A nanobody against a Rhodospirillales acyl carrier protein

The surface this nanobody covered on the acyl carrier protein from Rhodospirillales was largely hydrophobic, made of helical residues and neighbouring loops, with acidic side chains among them. All structures and binding outcomes here were computed, so experiments might tell a different story.

Target sequence: MAFRASIKQFLVEEFMPDVSMGQIEDDFDLIANGVIDSLGLLKVIAWLESRHELSIDVMDMVPENFSSVGAINAYLNRAKQLTAA

Starting nanobody: QVQLQESGGGTVQPGGSLKLSCSAAPEFSDSLFLMGWFRQAPGQEREFVAGILWKIGRTYYADSVKGRFTISRDNAMNAVYLQMNSVKAEDTAVYYCAAWVFVYTESVPGLIIYWGQGTQVTVSS

Predicted starting complex, target first:
């Protein structure tokens, strides 16, 4: 249900090594602010699929699902509930 | 104005083959994340058909077309192709090219989805 800490840790390690996890606001737009570019989005998707054993549909590859910590966390909650059932 | 241009639609017999093409505007060359195909039959919602991650070439297919359709790309031409084999009546639809593009401007940075005008595919006996 709450994946925010692992998401923030991944983001710090991959994209923002000079920032602590606590400094990342849930609604901060990572794409609009240039933290995640096209290669970065591939890394986020690959990490989500590997870490959470998901197969992310192309229909879900939209900005509202991956643009912030809050968005990614909400997406994971929906995706894991559907696959866990 | 026109960001994606589809071609190749038409009438085909059941069991036949058809190839769709879509080219993206040249200014998208370095910003493409994903290109793909969607379709919409009358009275139906637009549904995903096939997609390809632009930089790495990883492909995705709807279950209804797996094994029959193949998506491919030509990076030099900024083009994506849908090879449709073993077509069925239920493949009749308007096929739309779509592109996920990273747009880096001072005012509107983000990921934008562009759509083509659509090309009709009709499978008739």

Numbering runs sequentially along each chain and follows no antibody scheme. In the starting model, the binder's CDR1 and CDR2 lay on the target's helical stretch from Ser38 to Glu49, where binder Arg58 formed a salt bridge with Glu49. The binder's framework residues Phe48 and Phe38 covered target Val58 and Met59, and CDR3 reached from target Ile31 across to Pro63. A script chose the swaps, making each mutant from the template, meaning the best design up to that point.

Mutant 1. F102Y added a hydroxyl to a CDR3 ring that lay against the target's Ile31, Asp37, Ser38 and Leu41. With this swap, the predicted complex was weaker than that of the starting design, which remained the template. The mutant could not be placed reliably on the target, so the reason is an inference: a ring seated among Ile31 and Leu41 may have had neither room nor a partner for a polar tip.

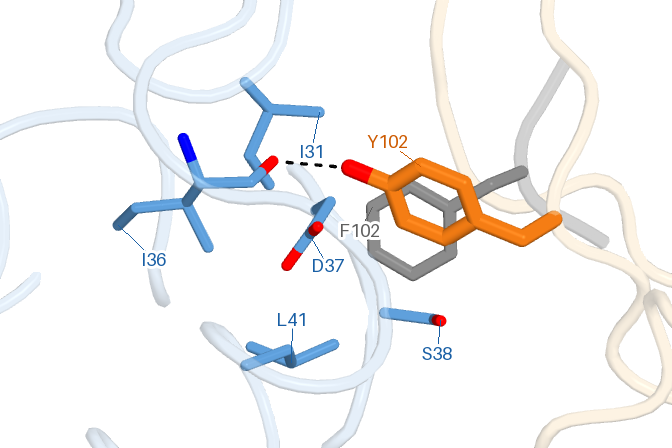
F102Y beside target Ile31, Ile36, Asp37, Ser38 and Leu41, with the old side chain in gray, the new one in orange and target residues in blue. Only one of the repeated predictions is pictured each time, with dashes for its possible hydrogen bonds; only those that persist from model to model count as bonds in the text.

Mutant 2. F33V and W100N were made together. In CDR1, Phe33 had spanned the target's Ser38, Leu41, Leu42, Ile45 and Met61, while Trp100 in CDR3 had rested on target Val58 and hydrogen-bonded to the backbone of Met61. The outcome was a predicted loss of binding, and the pair was dropped. No dependable binding mode emerged. Removing two aromatic rings probably left hydrophobic surface uncovered, though the cost could not be assigned to either swap.

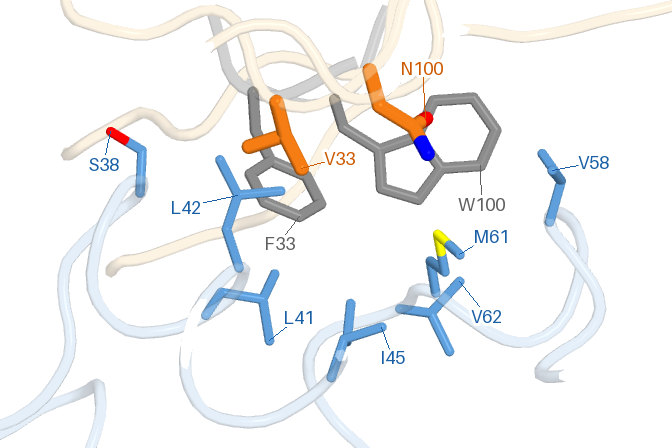
F33V and W100N with target Ser38, Leu41, Leu42, Ile45, Val58, Met61 and Val62.

Mutant 3. L111S replaced the CDR3 leucine that sat on the target's Pro63. It rendered the nanobody a poorer binder in the prediction and was not kept. The position of the binder became uncertain. A proline ring offers a nonpolar face, and serine was probably too short and too polar to cover it.

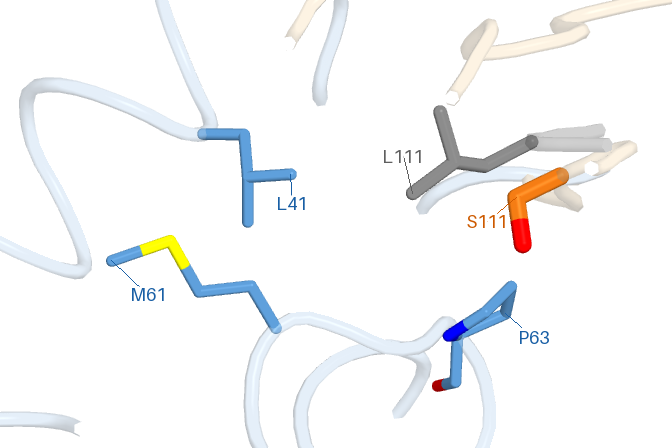
L111S, overlaid on the earlier design's pose, with target Leu41, Met61 and Pro63.

Mutant 4. F33I changed the CDR1 ring lying across the target's Ser38, Leu41, Leu42, Ile45 and Met61, and L53D changed a CDR2 leucine touching target Leu42. This was probably a worse binder, by the computation, and the template stood. The model settled on no clear arrangement. Isoleucine covers less area than phenylalanine, and a carboxylate is costly to bury against leucine, so either swap could have been responsible.

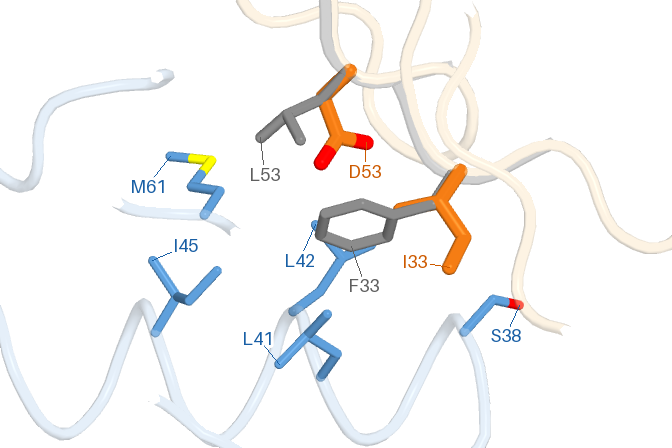
F33I and L53D, overlaid on the earlier design's pose, with target Ser38, Leu41, Leu42, Ile45 and Met61.

Mutant 5. I56H and Y60N both fell in CDR2, where Ile56 had touched the target's Leu42 and Tyr60 had lain on its Val58 and Met61. Together they were predicted to make the nanobody bind worse, and neither went forward. The docking was too uncertain to read contacts from. Both swaps put more polar groups against greasy partners, a plausible cause, but their effects were not separated.

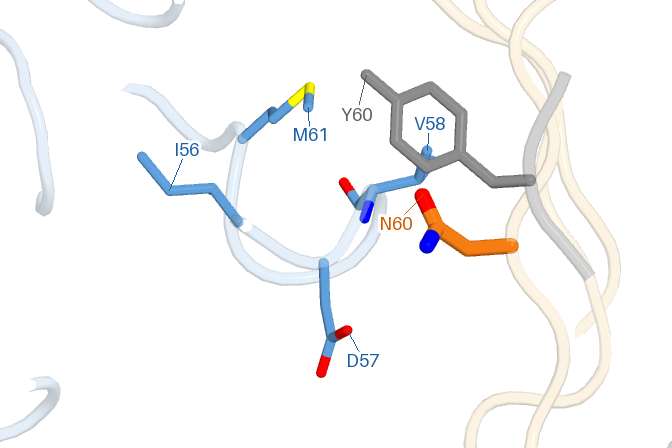
Y60N with the target's Ile56, Asp57, Val58 and Met61.

Mutant 6. I56V trimmed the CDR2 side chain on target Leu42, and F102A removed the CDR3 ring from the target's Ile31, Asp37, Ser38 and Leu41. Predicted binding went down, leaving the template unchanged. There was again no trustworthy model of the complex. Losing a whole ring is a bigger chemical change than losing a methyl group, but this pair alone could not show which mattered.

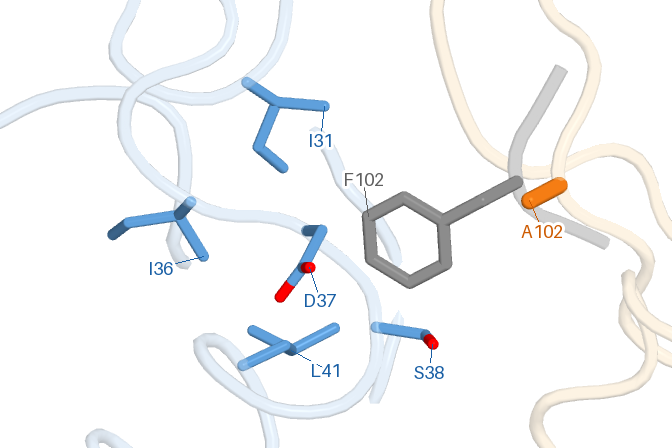
F102A with target Ile31, Ile36, Asp37, Ser38 and Leu41.

Mutant 7. G110K put a long, charged side chain on a CDR3 glycine that only grazed the target's Ile31. When it was introduced, the modelled complex was about as tight as before, and the swap was not adopted. The lysine made no lasting contact with the target and presumably pointed into solvent.

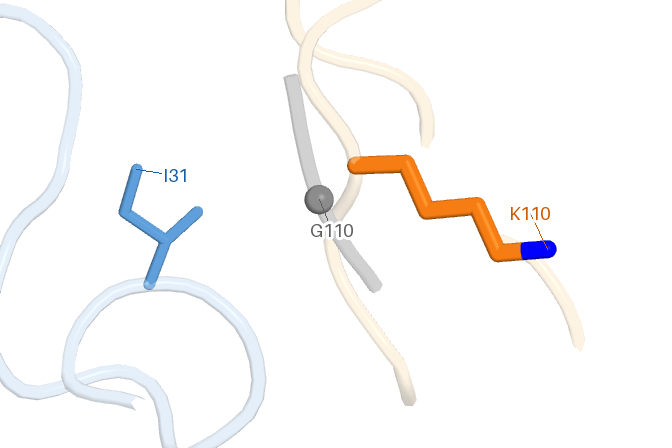
G110K with target Ile31.

Mutant 8. P109R replaced a CDR3 proline that rested on the target's Ala32. The result was a large predicted gain in binding, and this mutant became the template. Arg109 still lay against Ala32 and also hydrogen-bonded to its backbone. Nearby, binder Tyr104 gained a hydrogen bond to the backbone of target Ile31 and a contact with Ala32. Binder Phe33 lost touch with target Ile45, as did Trp100 with target Val58. Arginine can donate hydrogen bonds where proline cannot, and removing the proline may also have let CDR3 settle more closely on this target loop.

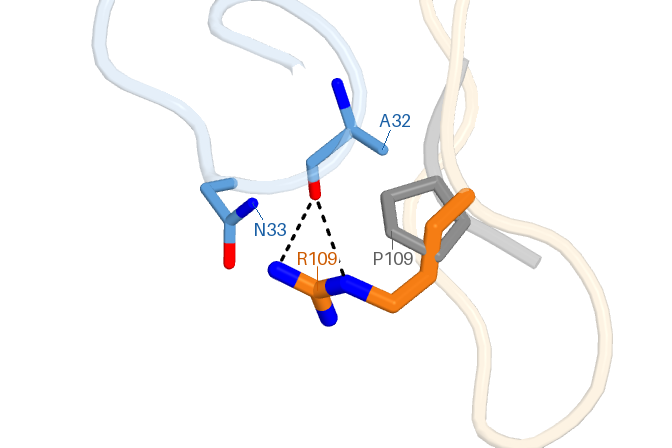
P109R with target Ala32 and Asn33.

Mutant 9. L32I altered a CDR1 residue whose backbone hydrogen-bonded to the target's Ser38. It left the nanobody neither more nor less potent in the prediction, so the P109R template was retained. Ile32 only brushed Ser38 and the hydrogen bond was no longer seen, which suggested that the bond had contributed little.

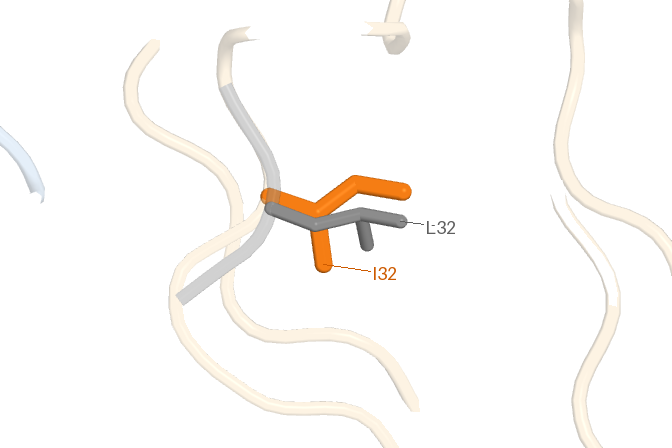
L32I, with no target residue near enough to be drawn.

Mutant 10. F102H put an imidazole in place of the phenyl ring that met the target's Ile31, Asp37, Ser38 and Leu41. The computation marked this as a much worse binder, and it was discarded. No convincing placement on the target was found. Histidine is flat and aromatic but smaller and more polar, so aromatic character alone did not seem to satisfy this site.

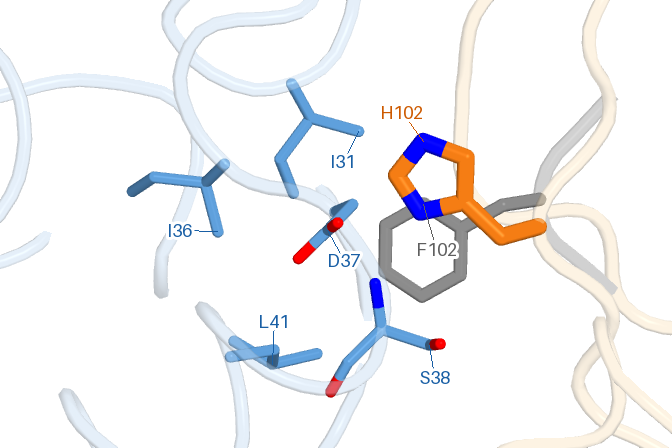
F102H with target Ile31, Ile36, Asp37, Ser38 and Leu41.

Mutant 11. V101I enlarged a CDR3 residue that had no persistent contact with the target. The mutant was predicted to bind essentially no differently, and the template kept its valine. Isoleucine did not engage the target either, so the extra methyl group apparently had nothing there to pack against.

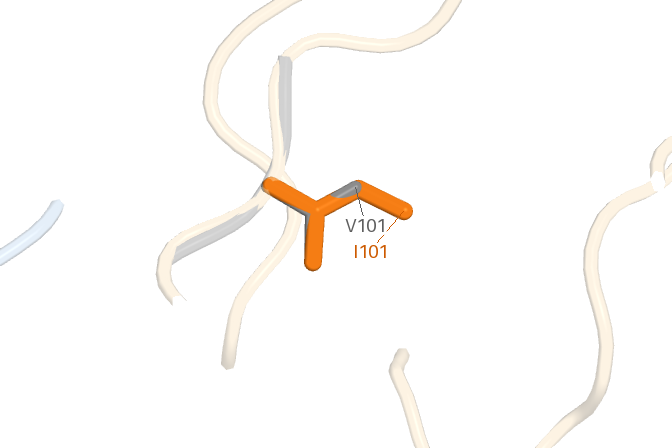
V101I, with no target residue within drawing range.

Mutant 12. L32I returned, this time with K55L in CDR2. The backbone of Leu32 had bonded to the target's Ser38, and Lys55 had leaned on target Leu42. Predicted binding went up, and both swaps entered the template. Ile32 again just skimmed Ser38, whereas Leu55 packed against the target's Ser38, Leu39 and Leu42. Since L32I alone had been neutral on the same template, the gain most likely came from K55L, which replaced a charged side chain with a nonpolar one suited to the helix's leucines.

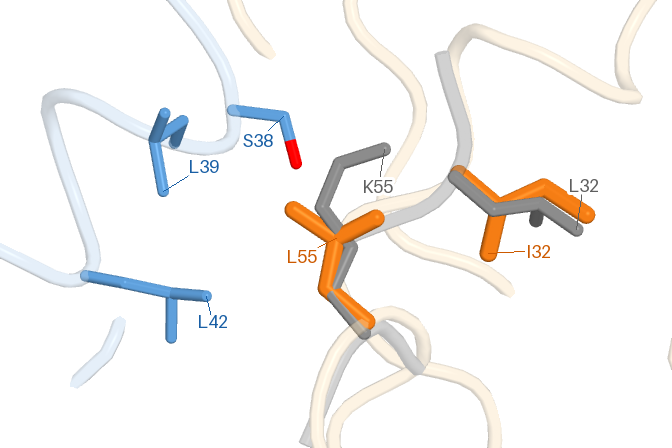
K55L and L32I with target Ser38, Leu39 and Leu42.

Mutant 13. F102Y was combined with R109L. Phe102 had been seated on the target's Ile31, Asp37, Ser38 and Leu41, and Arg109 had hydrogen-bonded to the backbone of target Ala32. With both swaps, the predicted complex was far weaker, and the template stayed. The binder's orientation could not be established. Leucine's side chain cannot form a hydrogen bond, but F102Y had already been harmful alone, so the share due to R109L remained unknown.

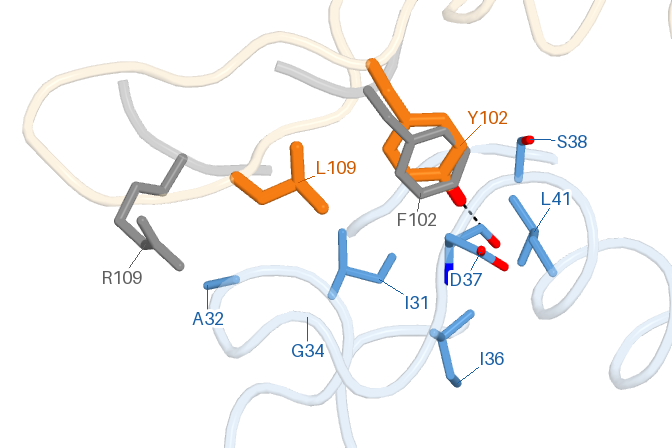
F102Y and R109L with target Ile31, Ala32, Gly34, Ile36, Asp37, Ser38 and Leu41.

Mutant 14. I56T changed a CDR2 residue by now in only marginal contact with target Leu42, and L111H changed the CDR3 leucine on target Pro63. The outcome was a large loss of predicted binding, and both were set aside. The model gave no reliable complex. Harm from a polar residue over Pro63 would agree with L111S, although I56T was never tested alone and may have contributed.

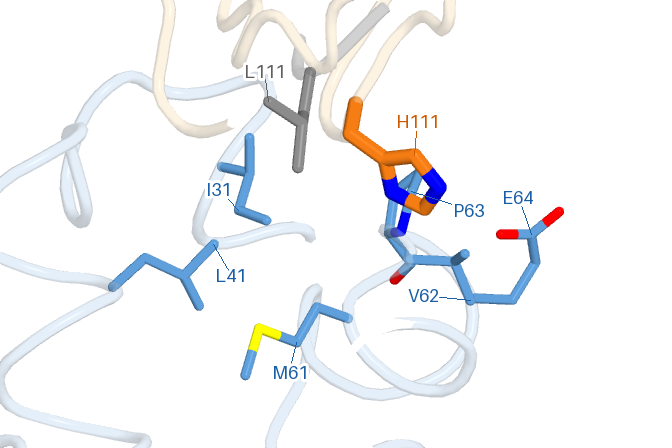
L111H, overlaid on the earlier design's pose, with target Ile31, Leu41, Met61, Val62, Pro63 and Glu64.

Mutant 15. W100R replaced the CDR3 tryptophan that hydrogen-bonded to the backbone of the target's Met61. It rendered the nanobody a stronger binder in the model and was carried into the template. The hydrogen bond disappeared, but Arg100 packed on target Val62, and binder Leu53 gained a contact with target Met61. A long, flexible side chain may have fitted this loop better than the rigid indole. The positive charge might also suit an acidic target, though Arg100 showed no salt bridge.

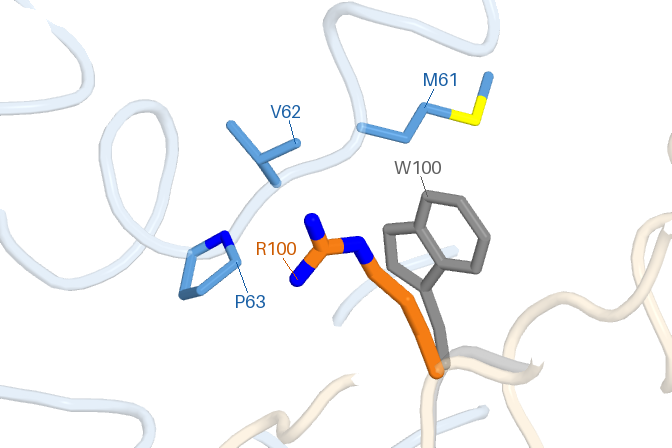
W100R with target Met61, Val62 and Pro63.

Mutant 16. F102L substituted an aliphatic side chain for the ring touching the target's Ile31, Asp37, Ser38 and Leu41. The prediction pointed to a far poorer binder, so phenylalanine stayed. Leu102 kept Asp37 and Ser38 but lost Ile31 and Leu41, the two hydrophobic partners. Taken with the tyrosine, alanine and histidine mutants, this suggested that the site needed both the reach and the nonpolar surface of a plain phenyl ring.

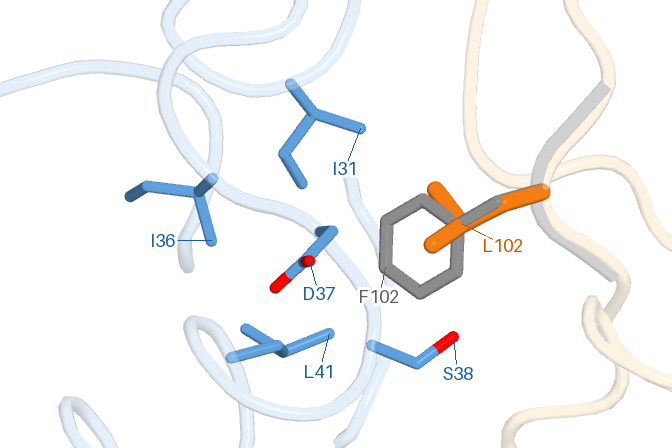
F102L with target Ile31, Ile36, Asp37, Ser38 and Leu41.

Mutant 17. G110K was tried on the current template, where the glycine lightly touched the target's Ile31 and Ala32. It was predicted to make the nanobody bind worse and was not kept. Lys110 only grazed Ile31, and the loop's contacts shifted. Binder Val108 picked up target Ala32 and Arg109 picked up Ile31, but Tyr104 lost its hydrogen bond to the Ile31 backbone and its packing on Ala32 and Gly34. The swap had been neutral before that hydrogen bond formed, so the glycine probably mattered only once CDR3 had adopted this arrangement.

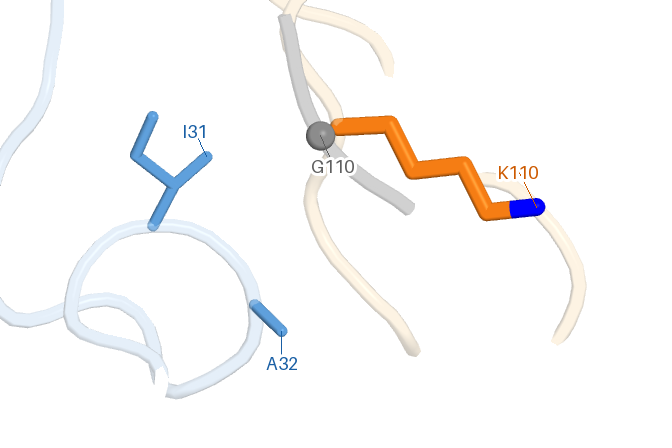
G110K with target Ile31 and Ala32.

Mutant 18. Y104P replaced the CDR3 tyrosine that bonded to the backbone of target Ile31 and lay on Ala32 and Gly34. Predicted binding fell sharply, and the template was unchanged. Pro104 made no sustained contact with the target. Proline lacks both the reach and the hydrogen-bonding ability of tyrosine, and it may also have distorted the loop.

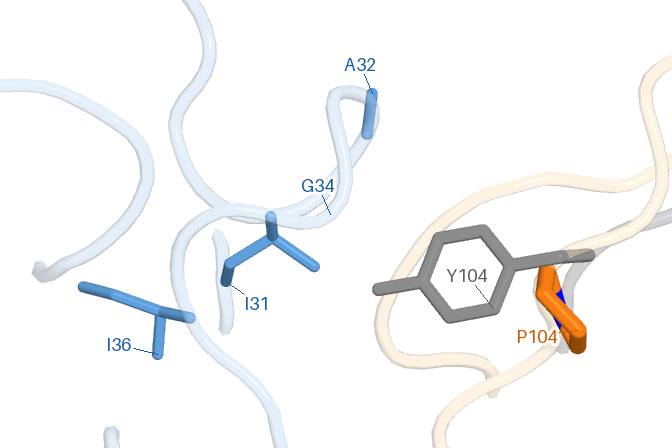
Y104P with target Ile31, Ala32, Gly34 and Ile36.

The best design overall was mutant 15, carrying L32I, K55L, W100R and P109R. It was predicted to bind far better than the starting nanobody, and its interface was modelled with confidence.

Final nanobody: QVQLQESGGGTVQPGGSLKLSCSAAPEFSDSIFLMGWFRQAPGQEREFVAGILWLIGRTYYADSVKGRFTISRDNAMNAVYLQMNSVKAEDTAVYYCAARVFVYTESVRGLIIYWGQGTQVTVSS

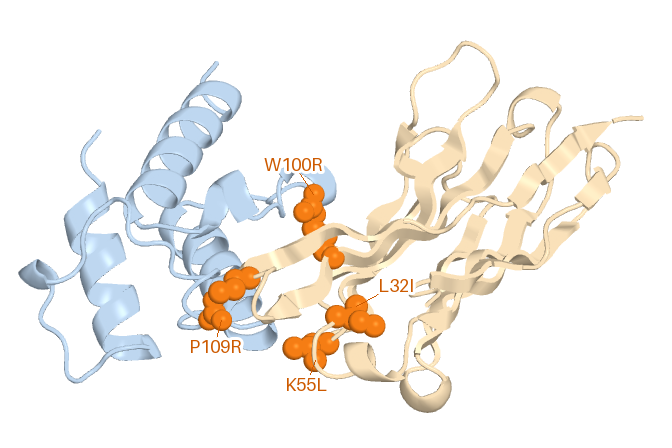
The whole final complex, with the target in pale blue, the binder in pale orange and the side chains that differ from the start as orange spheres.

For this target, the predictions favored broad hydrophobic cover with a few well-placed hydrogen bonds. The most exacting binder position was 102, where only phenylalanine, among the residues tried, served to span target Ile31 and Leu41. Leucine was favored at 111, over target Pro63, and at 55, against target Leu39 and Leu42. The target's Ile31 to Gly34 loop was best met by Tyr104 and Arg109, each bonding to its backbone, with glycine preserved at 110. Arginine was preferred to tryptophan at 100, beside target Val62.

The binder's Phe33, Leu53 and Tyr60 covered target Leu41, Leu42, Val58 and Met61 between them and looked worth keeping, though they were changed only in pairs. Leu34, the framework residues Phe38 and Phe48, and the salt bridge from Arg58 to target Glu49 persisted untested. Conservative swaps at binder positions 32 and 101 made little difference. The predictions argued against shrinking the binder's aromatic contacts, placing polar groups on the target's hydrophobic patches, or disturbing the CDR3 arrangement that held Tyr104 against the target's backbone.